The target, an HPt domain-containing protein from Flavobacteriaceae, posed a problem of mixed chemistry. Its largely helical site set aliphatic side chains and a tyrosine among acids, lysines and histidines, so a binder had to cover nonpolar surface while accommodating charges of both signs.

Target sequence: METPNLKVIQQYAQGDAETEKILLDIVIEEFPEEKENYYLHLEAKDSKKTQEAVHKIKHKISILGLEKSYEIANTYEANLLENNFDLQNEFHQILENITSFIASL

The starting design was an 88-residue minibinder: SEEEEEELEEELEEYFEKIEEIFEKVEEVVEEQGSDRLSEVEFIARLFKRGIKEGEKGNKQMALRIFKAAYKMFQQALEELEEEEEEQ

The two are predicted to dock like this:
């Protein structure tokens, strides 16, 4: 299972711990709302708005160093543009991995 | 000191201009190549806005650190877009 990490955040902060915390805090602040918004649109079966929500979350996936999860999210997003929900369960696992990571901080 | 504050303000202005320039360049590449890096650009813009808010509160050193991180993220995004060759 691919595990979230702070390597990307650390690179951008260039060794400055205060900047690392600011970047991480933005992720922590925004992700729960983005996850809730995703499920709201998924429940409504609005595949276009679901795709838009996935698109937003993909950036958080990237910044948490989740390269393989990013590719899964890419494919899921493309499926949603065609009103296809394949890879939904895989994407939800990614969301729970991030949720658990944030909770462990 | 007044000298340190003036240098900080000059540096902030320099980074503000650098970020605007790179942001325009990344937008141009995204429009031409149809890259799905737009969400990354949006996050960086929000980070930049956070830095502006810190500067408005008087936290100019923090604003500069945030601007430097945002600039680095834009540079990396641009480099990755330029390395993406191949979809067609």

All structures and effects on binding described here were computed rather than measured, and they may be mistaken. Each candidate was made by mutating the best binder so far, called the reference, and was compared with it.

## Candidate 1: Glu40His

Glu40His, in the binder's second helix, left predicted affinity about the same. The glutamate had rested against target His59, whereas the histidine lay against target Tyr12 and hydrogen-bonded to it and to target Ser62. Binder Arg46 gained a salt bridge to target Glu34, but binder Lys72 lost contact with Tyr12. Gains and losses may have cancelled, and the mutation was not kept.

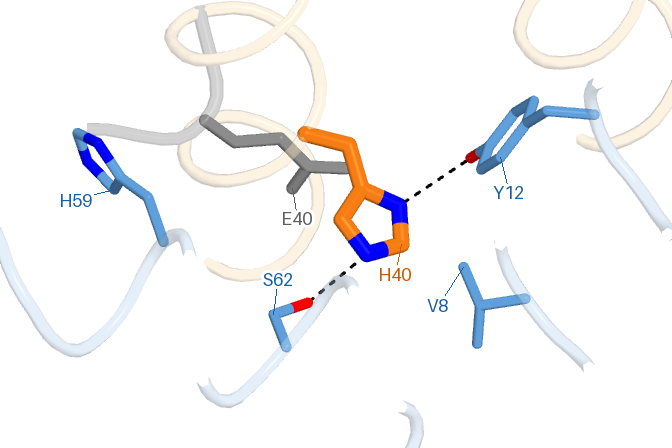
Glu40His is shown with the old side chain in gray, the new one in orange, and target residues including Tyr12, His59 and Ser62 in blue. These views use one predicted model apiece and draw its polar contacts as dashes; only those that persist from model to model count as bonds in the text.

## Candidate 2: Asp36Ser

The loop mutation Asp36Ser made no appreciable difference to predicted affinity. Both side chains only grazed target His55, suggesting that the charge contributed little in this pose. The reference stood.

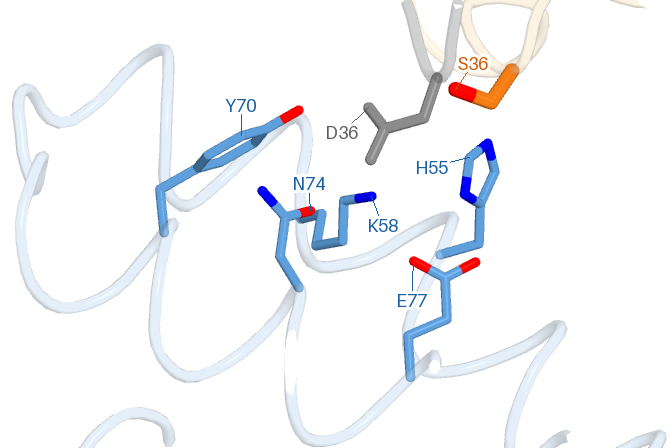
Asp36Ser is shown with target His55, Lys58 and Glu77.

## Candidate 3: Asp36Arg and Arg50Gln

With Asp36Arg in the loop and Arg50Gln in the second helix, the design was expected to be a weaker binder and was set aside. Binder Asp36 had only brushed target His55, while Arg50 had formed a salt bridge with target Glu29. Losing that charge pair was a plausible cause, but the new complex could not be modelled reliably, and either mutation could have contributed.

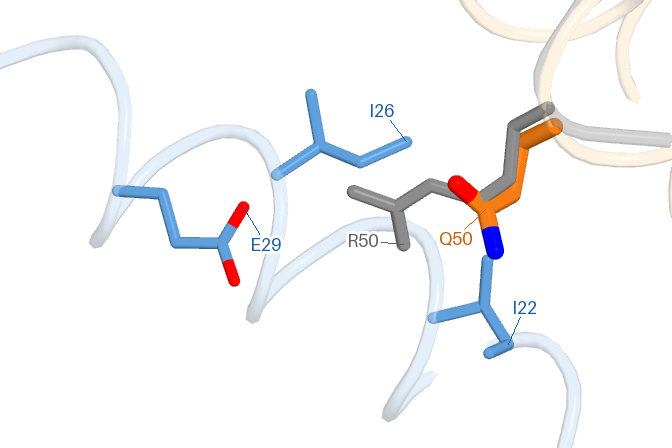
Arg50Gln is shown with target Ile22, Ile26 and Glu29.

## Candidate 4: Arg46Asn and Arg50Leu

Predicted affinity was far lower when Arg46Asn and Arg50Leu were combined in the second helix. In the reference, these arginines had paired with target Glu30 and Glu29, respectively. No dependable pose emerged, but neither replacement could form a salt bridge, so the two acids probably lost their partners. Both arginines were retained.

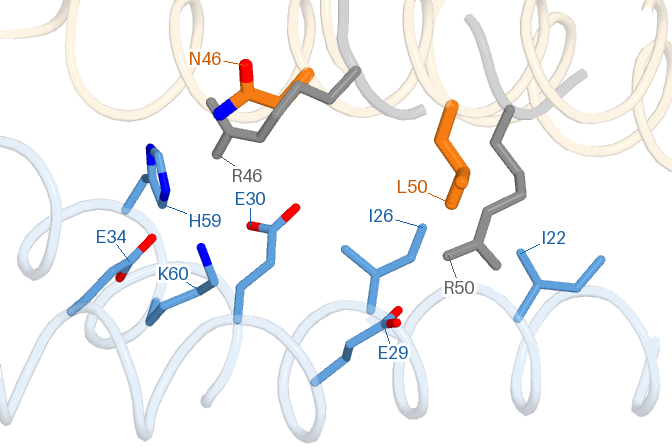
Arg46Asn and Arg50Leu appear with target Ile26, Glu29, Glu30 and Lys60.

## Candidate 5: Arg50Tyr

Arg50Tyr alone gave lower predicted affinity and was dropped. The tyrosine's placement was uncertain, but a neutral ring could not reproduce the arginine's charge pairing with target Glu29. This single mutation supported the inference that position 50 needed its positive charge, consistent with the glutamine and leucine candidates.

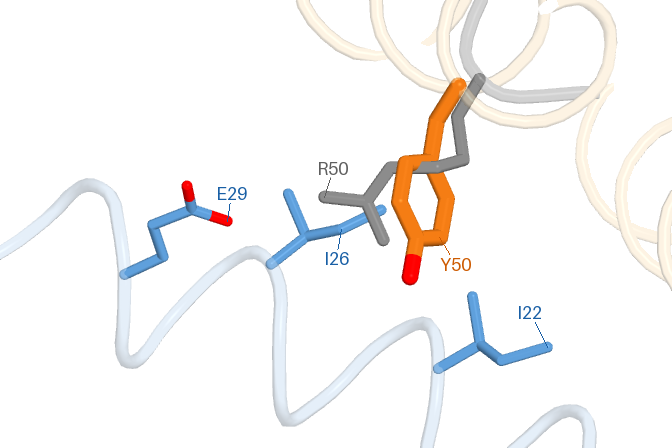
Arg50Tyr is shown with target Ile22, Ile26 and Glu29.

## Candidate 6: Glu40Asp

Shortening a second-helix acid through Glu40Asp left predicted affinity essentially unchanged. The aspartate hardly reached target His59, against which the glutamate had rested, so that contact appeared to be worth little. The starting design remained the reference.

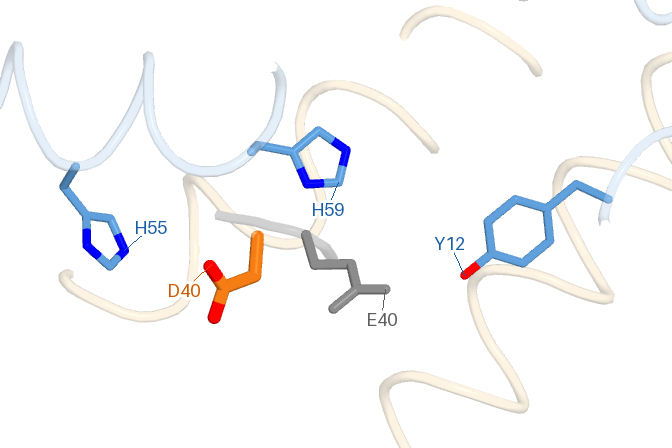
Glu40Asp is shown with target Tyr12, His55 and His59.

## Candidate 7: Gln76Asp

Gln76Asp, in the third helix, was expected to make a stronger binder and became part of the reference. The glutamine had simply leaned on target Tyr12, whereas the aspartate formed a hydrogen bond with it, a natural pairing for a carboxylate and a phenolic hydroxyl. Binder Glu42 also gained a salt bridge to target Lys56. Either interaction could have contributed to the gain.

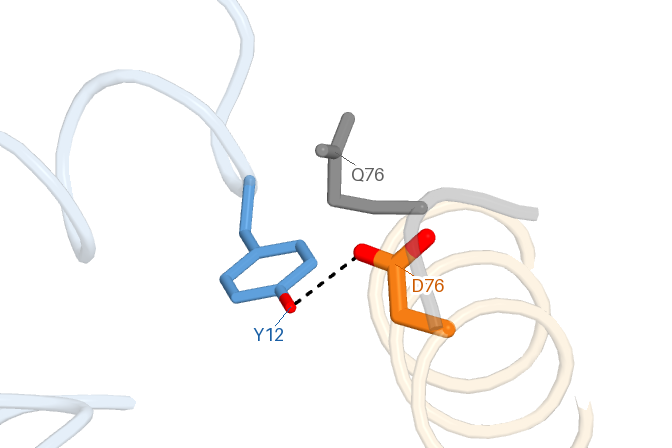
Gln76Asp is shown beside target Tyr12.

## Candidate 8: Arg37Asp

Reversing a loop charge with Arg37Asp produced about the same predicted affinity as the new reference. The arginine had skimmed target His55, while the aspartate settled against target His55 and Lys56. However, binder Asp36 lost its backbone hydrogen bond to His55, and binder Glu42 lost its salt bridge to Lys56. This looked like an even exchange, and it was not carried forward.

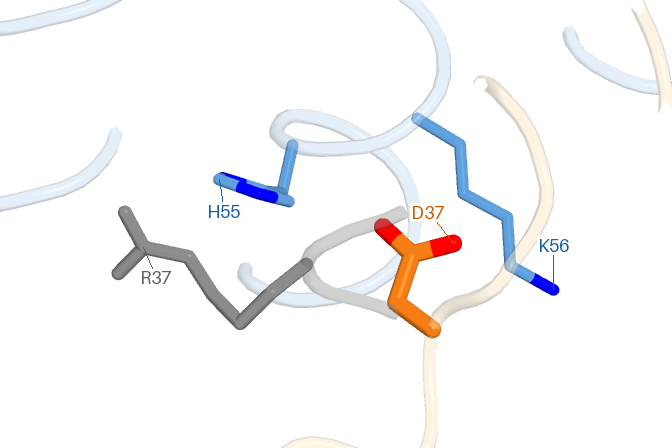
Arg37Asp appears with target His55 and Lys56, with the old binder laid onto the new pose.

## Candidate 9: Met62Leu

Predicted affinity was higher with Met62Leu in the third helix, and the mutation was kept. The methionine had touched target Glu18 and Ile22, but the leucine retained only Glu18. Elsewhere, binder Asp76 added close contact with target Tyr12. The contacts at position 62 did not explain the improvement.

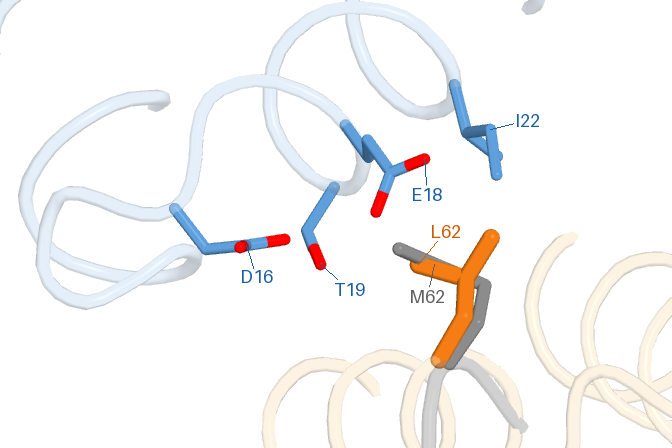
Met62Leu is shown with target Asp16, Glu18, Thr19 and Ile22.

## Candidate 10: Glu42Arg and Phe43Trp

The second-helix pair Glu42Arg and Phe43Trp was expected to give a much weaker binder and was discarded. Binder Glu42 had by now only a marginal contact with target Lys56, and the arginine put a like charge near that lysine. Binder Phe43 had nestled among target Leu23, Ile26, Val27, His59, Lys60 and Ile63. The tryptophan gave up Leu23, Val27 and His59 and hydrogen-bonded to target Glu30.

Binder Arg50 also lost target Ile26 and Glu29, with binder Arg46 picking up that acid, and binder Asp36 lost its backbone hydrogen bond to target His55. Charge repulsion and a poor fit of the larger ring were both plausible causes, but they could not be separated.

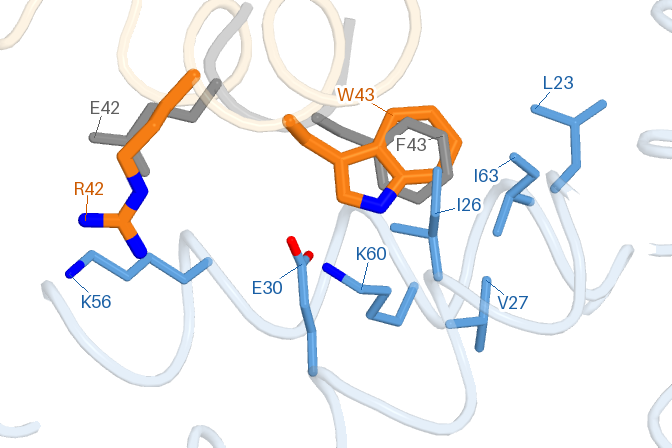
Glu42Arg and Phe43Trp appear with target Leu23, Ile26, Val27, Glu30, Lys56, Lys60 and Ile63.

## Candidate 11: Asp36Gly and Met73Arg

Combining Asp36Gly in the loop with Met73Arg in the third helix made predicted affinity far lower, so neither was kept. Binder Asp36 had held a salt bridge to target Lys48 and a backbone hydrogen bond to target His55, while the glycine made no lasting contact. Binder Met73 had touched target Tyr12 and Ile63. The arginine stayed against Tyr12 and hydrogen-bonded to it but lost Ile63, and binder Phe43 lost target Lys60. A charge beside nonpolar surface, a more flexible loop, or both may have been responsible.

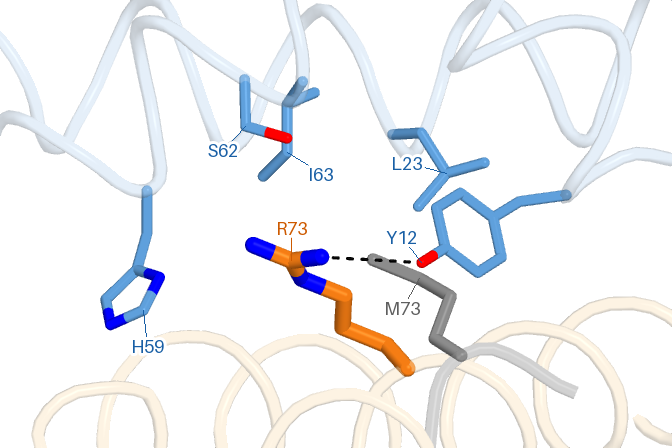
Met73Arg is shown with target Tyr12, Leu23, His59, Ser62 and Ile63.

## Candidate 12: Leu47Phe and Leu62Phe

Leu47Phe in the second helix and Leu62Phe in the third together gave higher predicted affinity, making this the new reference. Binder Phe47 kept the leucine's contacts with target Leu23 and Ile26 and extended to Thr19 and Ile22. Binder Phe62 kept target Glu18 and also reached Ile22.

Elsewhere, binder Met73 gained target Leu23, binder Ile66 and Ala69 lost target Ile22 and Tyr12, respectively, and binder Arg46 came near the like charge of target Lys60. Broader coverage of nonpolar surface probably outweighed these costs, although neither ring could be credited individually.

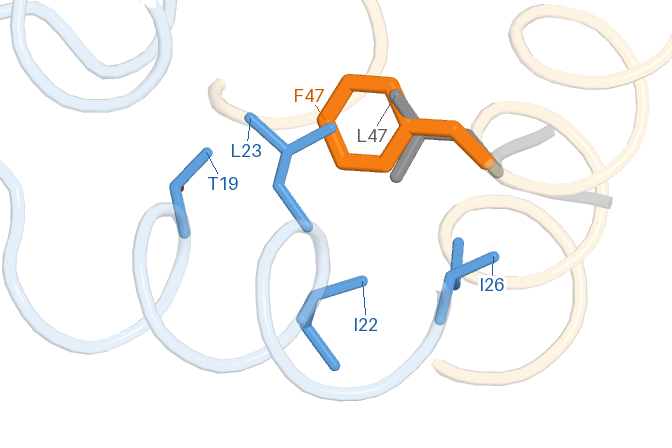
Leu47Phe is shown with target Thr19, Ile22, Leu23 and Ile26.

## Candidate 13: Lys72Arg

With Lys72Arg in the third helix, the design was expected to bind about as strongly as the reference. The arginine preserved the lysine's contact with target Tyr12, hydrogen-bonded to its backbone and reached target Gln14. These additions may have done little more than replace interactions with water, and the lysine stayed.

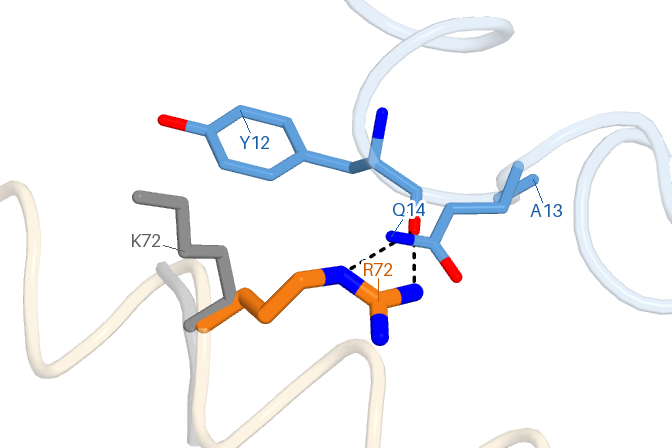
Lys72Arg is shown with target Tyr12, Ala13 and Gln14.

## Candidate 14: Arg37Asp

Arg37Asp, made this time on the updated reference, again left predicted affinity about level and was not adopted. Where the arginine had only grazed target His55, the aspartate lay against it and formed a hydrogen bond. Binder Asp36 lost its own hold on His55 but also escaped the like charge of target Glu77. One loop acid seemed to have substituted for its neighbour.

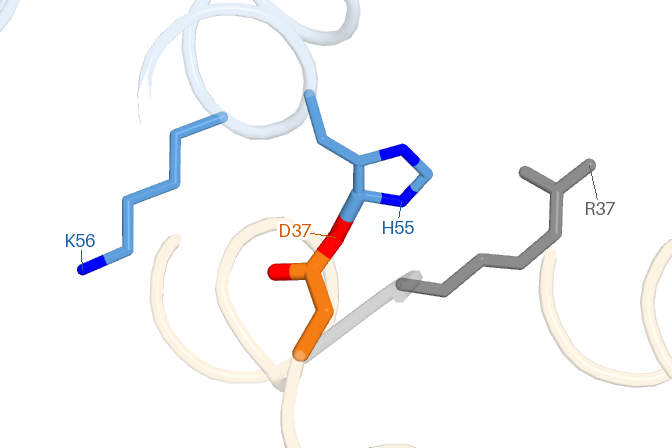
Arg37Asp is shown with target His55 and Lys56, with the old binder superimposed on the new pose.

## Candidate 15: Glu40Tyr

A weaker binder was predicted for Glu40Tyr in the second helix, and the reference stood. Both side chains rested against target His59, so the contacts did not explain the decline. Since histidine and aspartate had been tolerated earlier, the tyrosine's bulk was a possible cause.

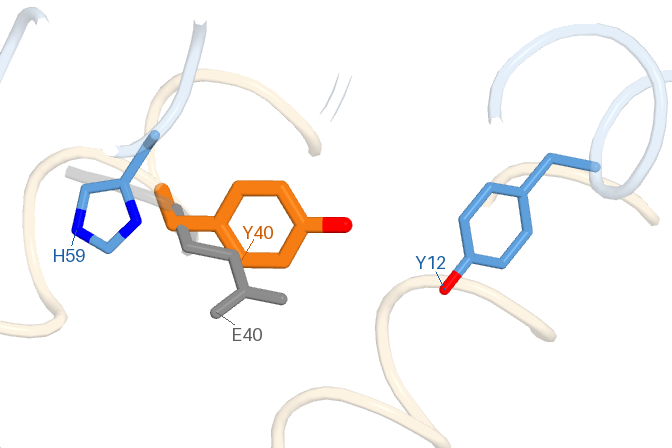
Glu40Tyr is shown with target Tyr12 and His59.

## Candidate 16: Lys49Gly

Lys49Gly, in the second helix, had no evident effect on predicted affinity and was not kept. Neither residue made a persistent contact with the target, which probably accounted for the tolerance, even though glycine generally makes helices less stable.

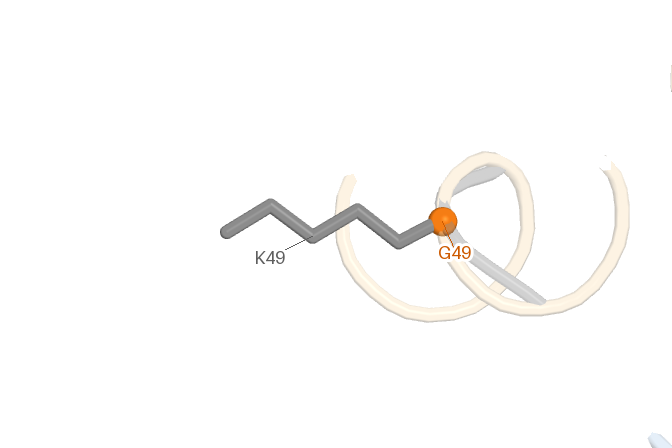
Lys49Gly is shown with no target residue close enough to be drawn.

## The final design and what the predictions favored

The best design was candidate 12, which differed from the start by Leu47Phe, Met62Phe (by way of leucine) and Gln76Asp. Its predicted affinity was far higher than that of the starting design, and its interface was modelled with confidence.

Final sequence: SEEEEEELEEELEEYFEKIEEIFEKVEEVVEEQGSDRLSEVEFIARFFKRGIKEGEKGNKQFALRIFKAAYKMFQDALEELEEEEEEQ

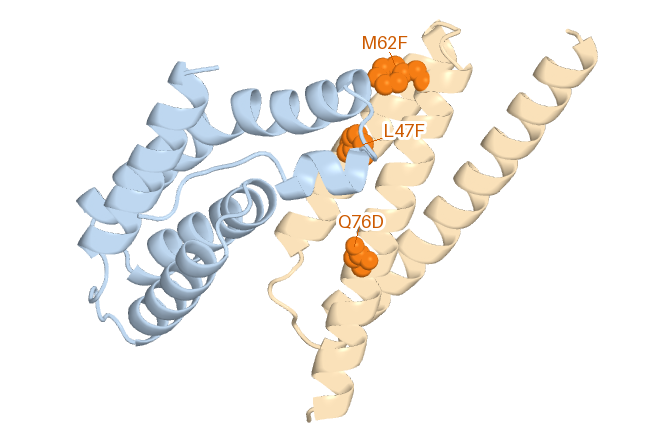
The final complex is shown with the target in pale blue, the binder in pale orange, and the side chains that differ from the start as orange spheres.

The predictions favored a nonpolar centre built from the binder's second and third helices. Binder Phe43 sat among target Leu23, Ile26, Val27, His59 and Ile63, the phenylalanines at binder positions 47 and 62 converged on target Ile22, and binder Met73 spanned target Tyr12 and Leu23.

Around that centre, they favored matched polar partners: binder Arg50 for target Glu29, binder Arg46 for target Glu30, and a short acid at binder position 76 to hydrogen-bond with target Tyr12. Binder Arg65 also paired with target Asp16 and Glu18, although it was never varied. Extra hydrogen bonds from binder positions 37, 40 and 72 brought no predicted gain.

The clearest things to avoid in the binder were a neutral residue at position 50 and tyrosine at 40. Arginine at 36, 42 or 73, glycine at 36, tryptophan at 43 and asparagine at 46 were also suspect, though each was tried only alongside another mutation. Overall, the predictions favored widening nonpolar coverage while keeping the salt bridges to the target's acidic edge intact.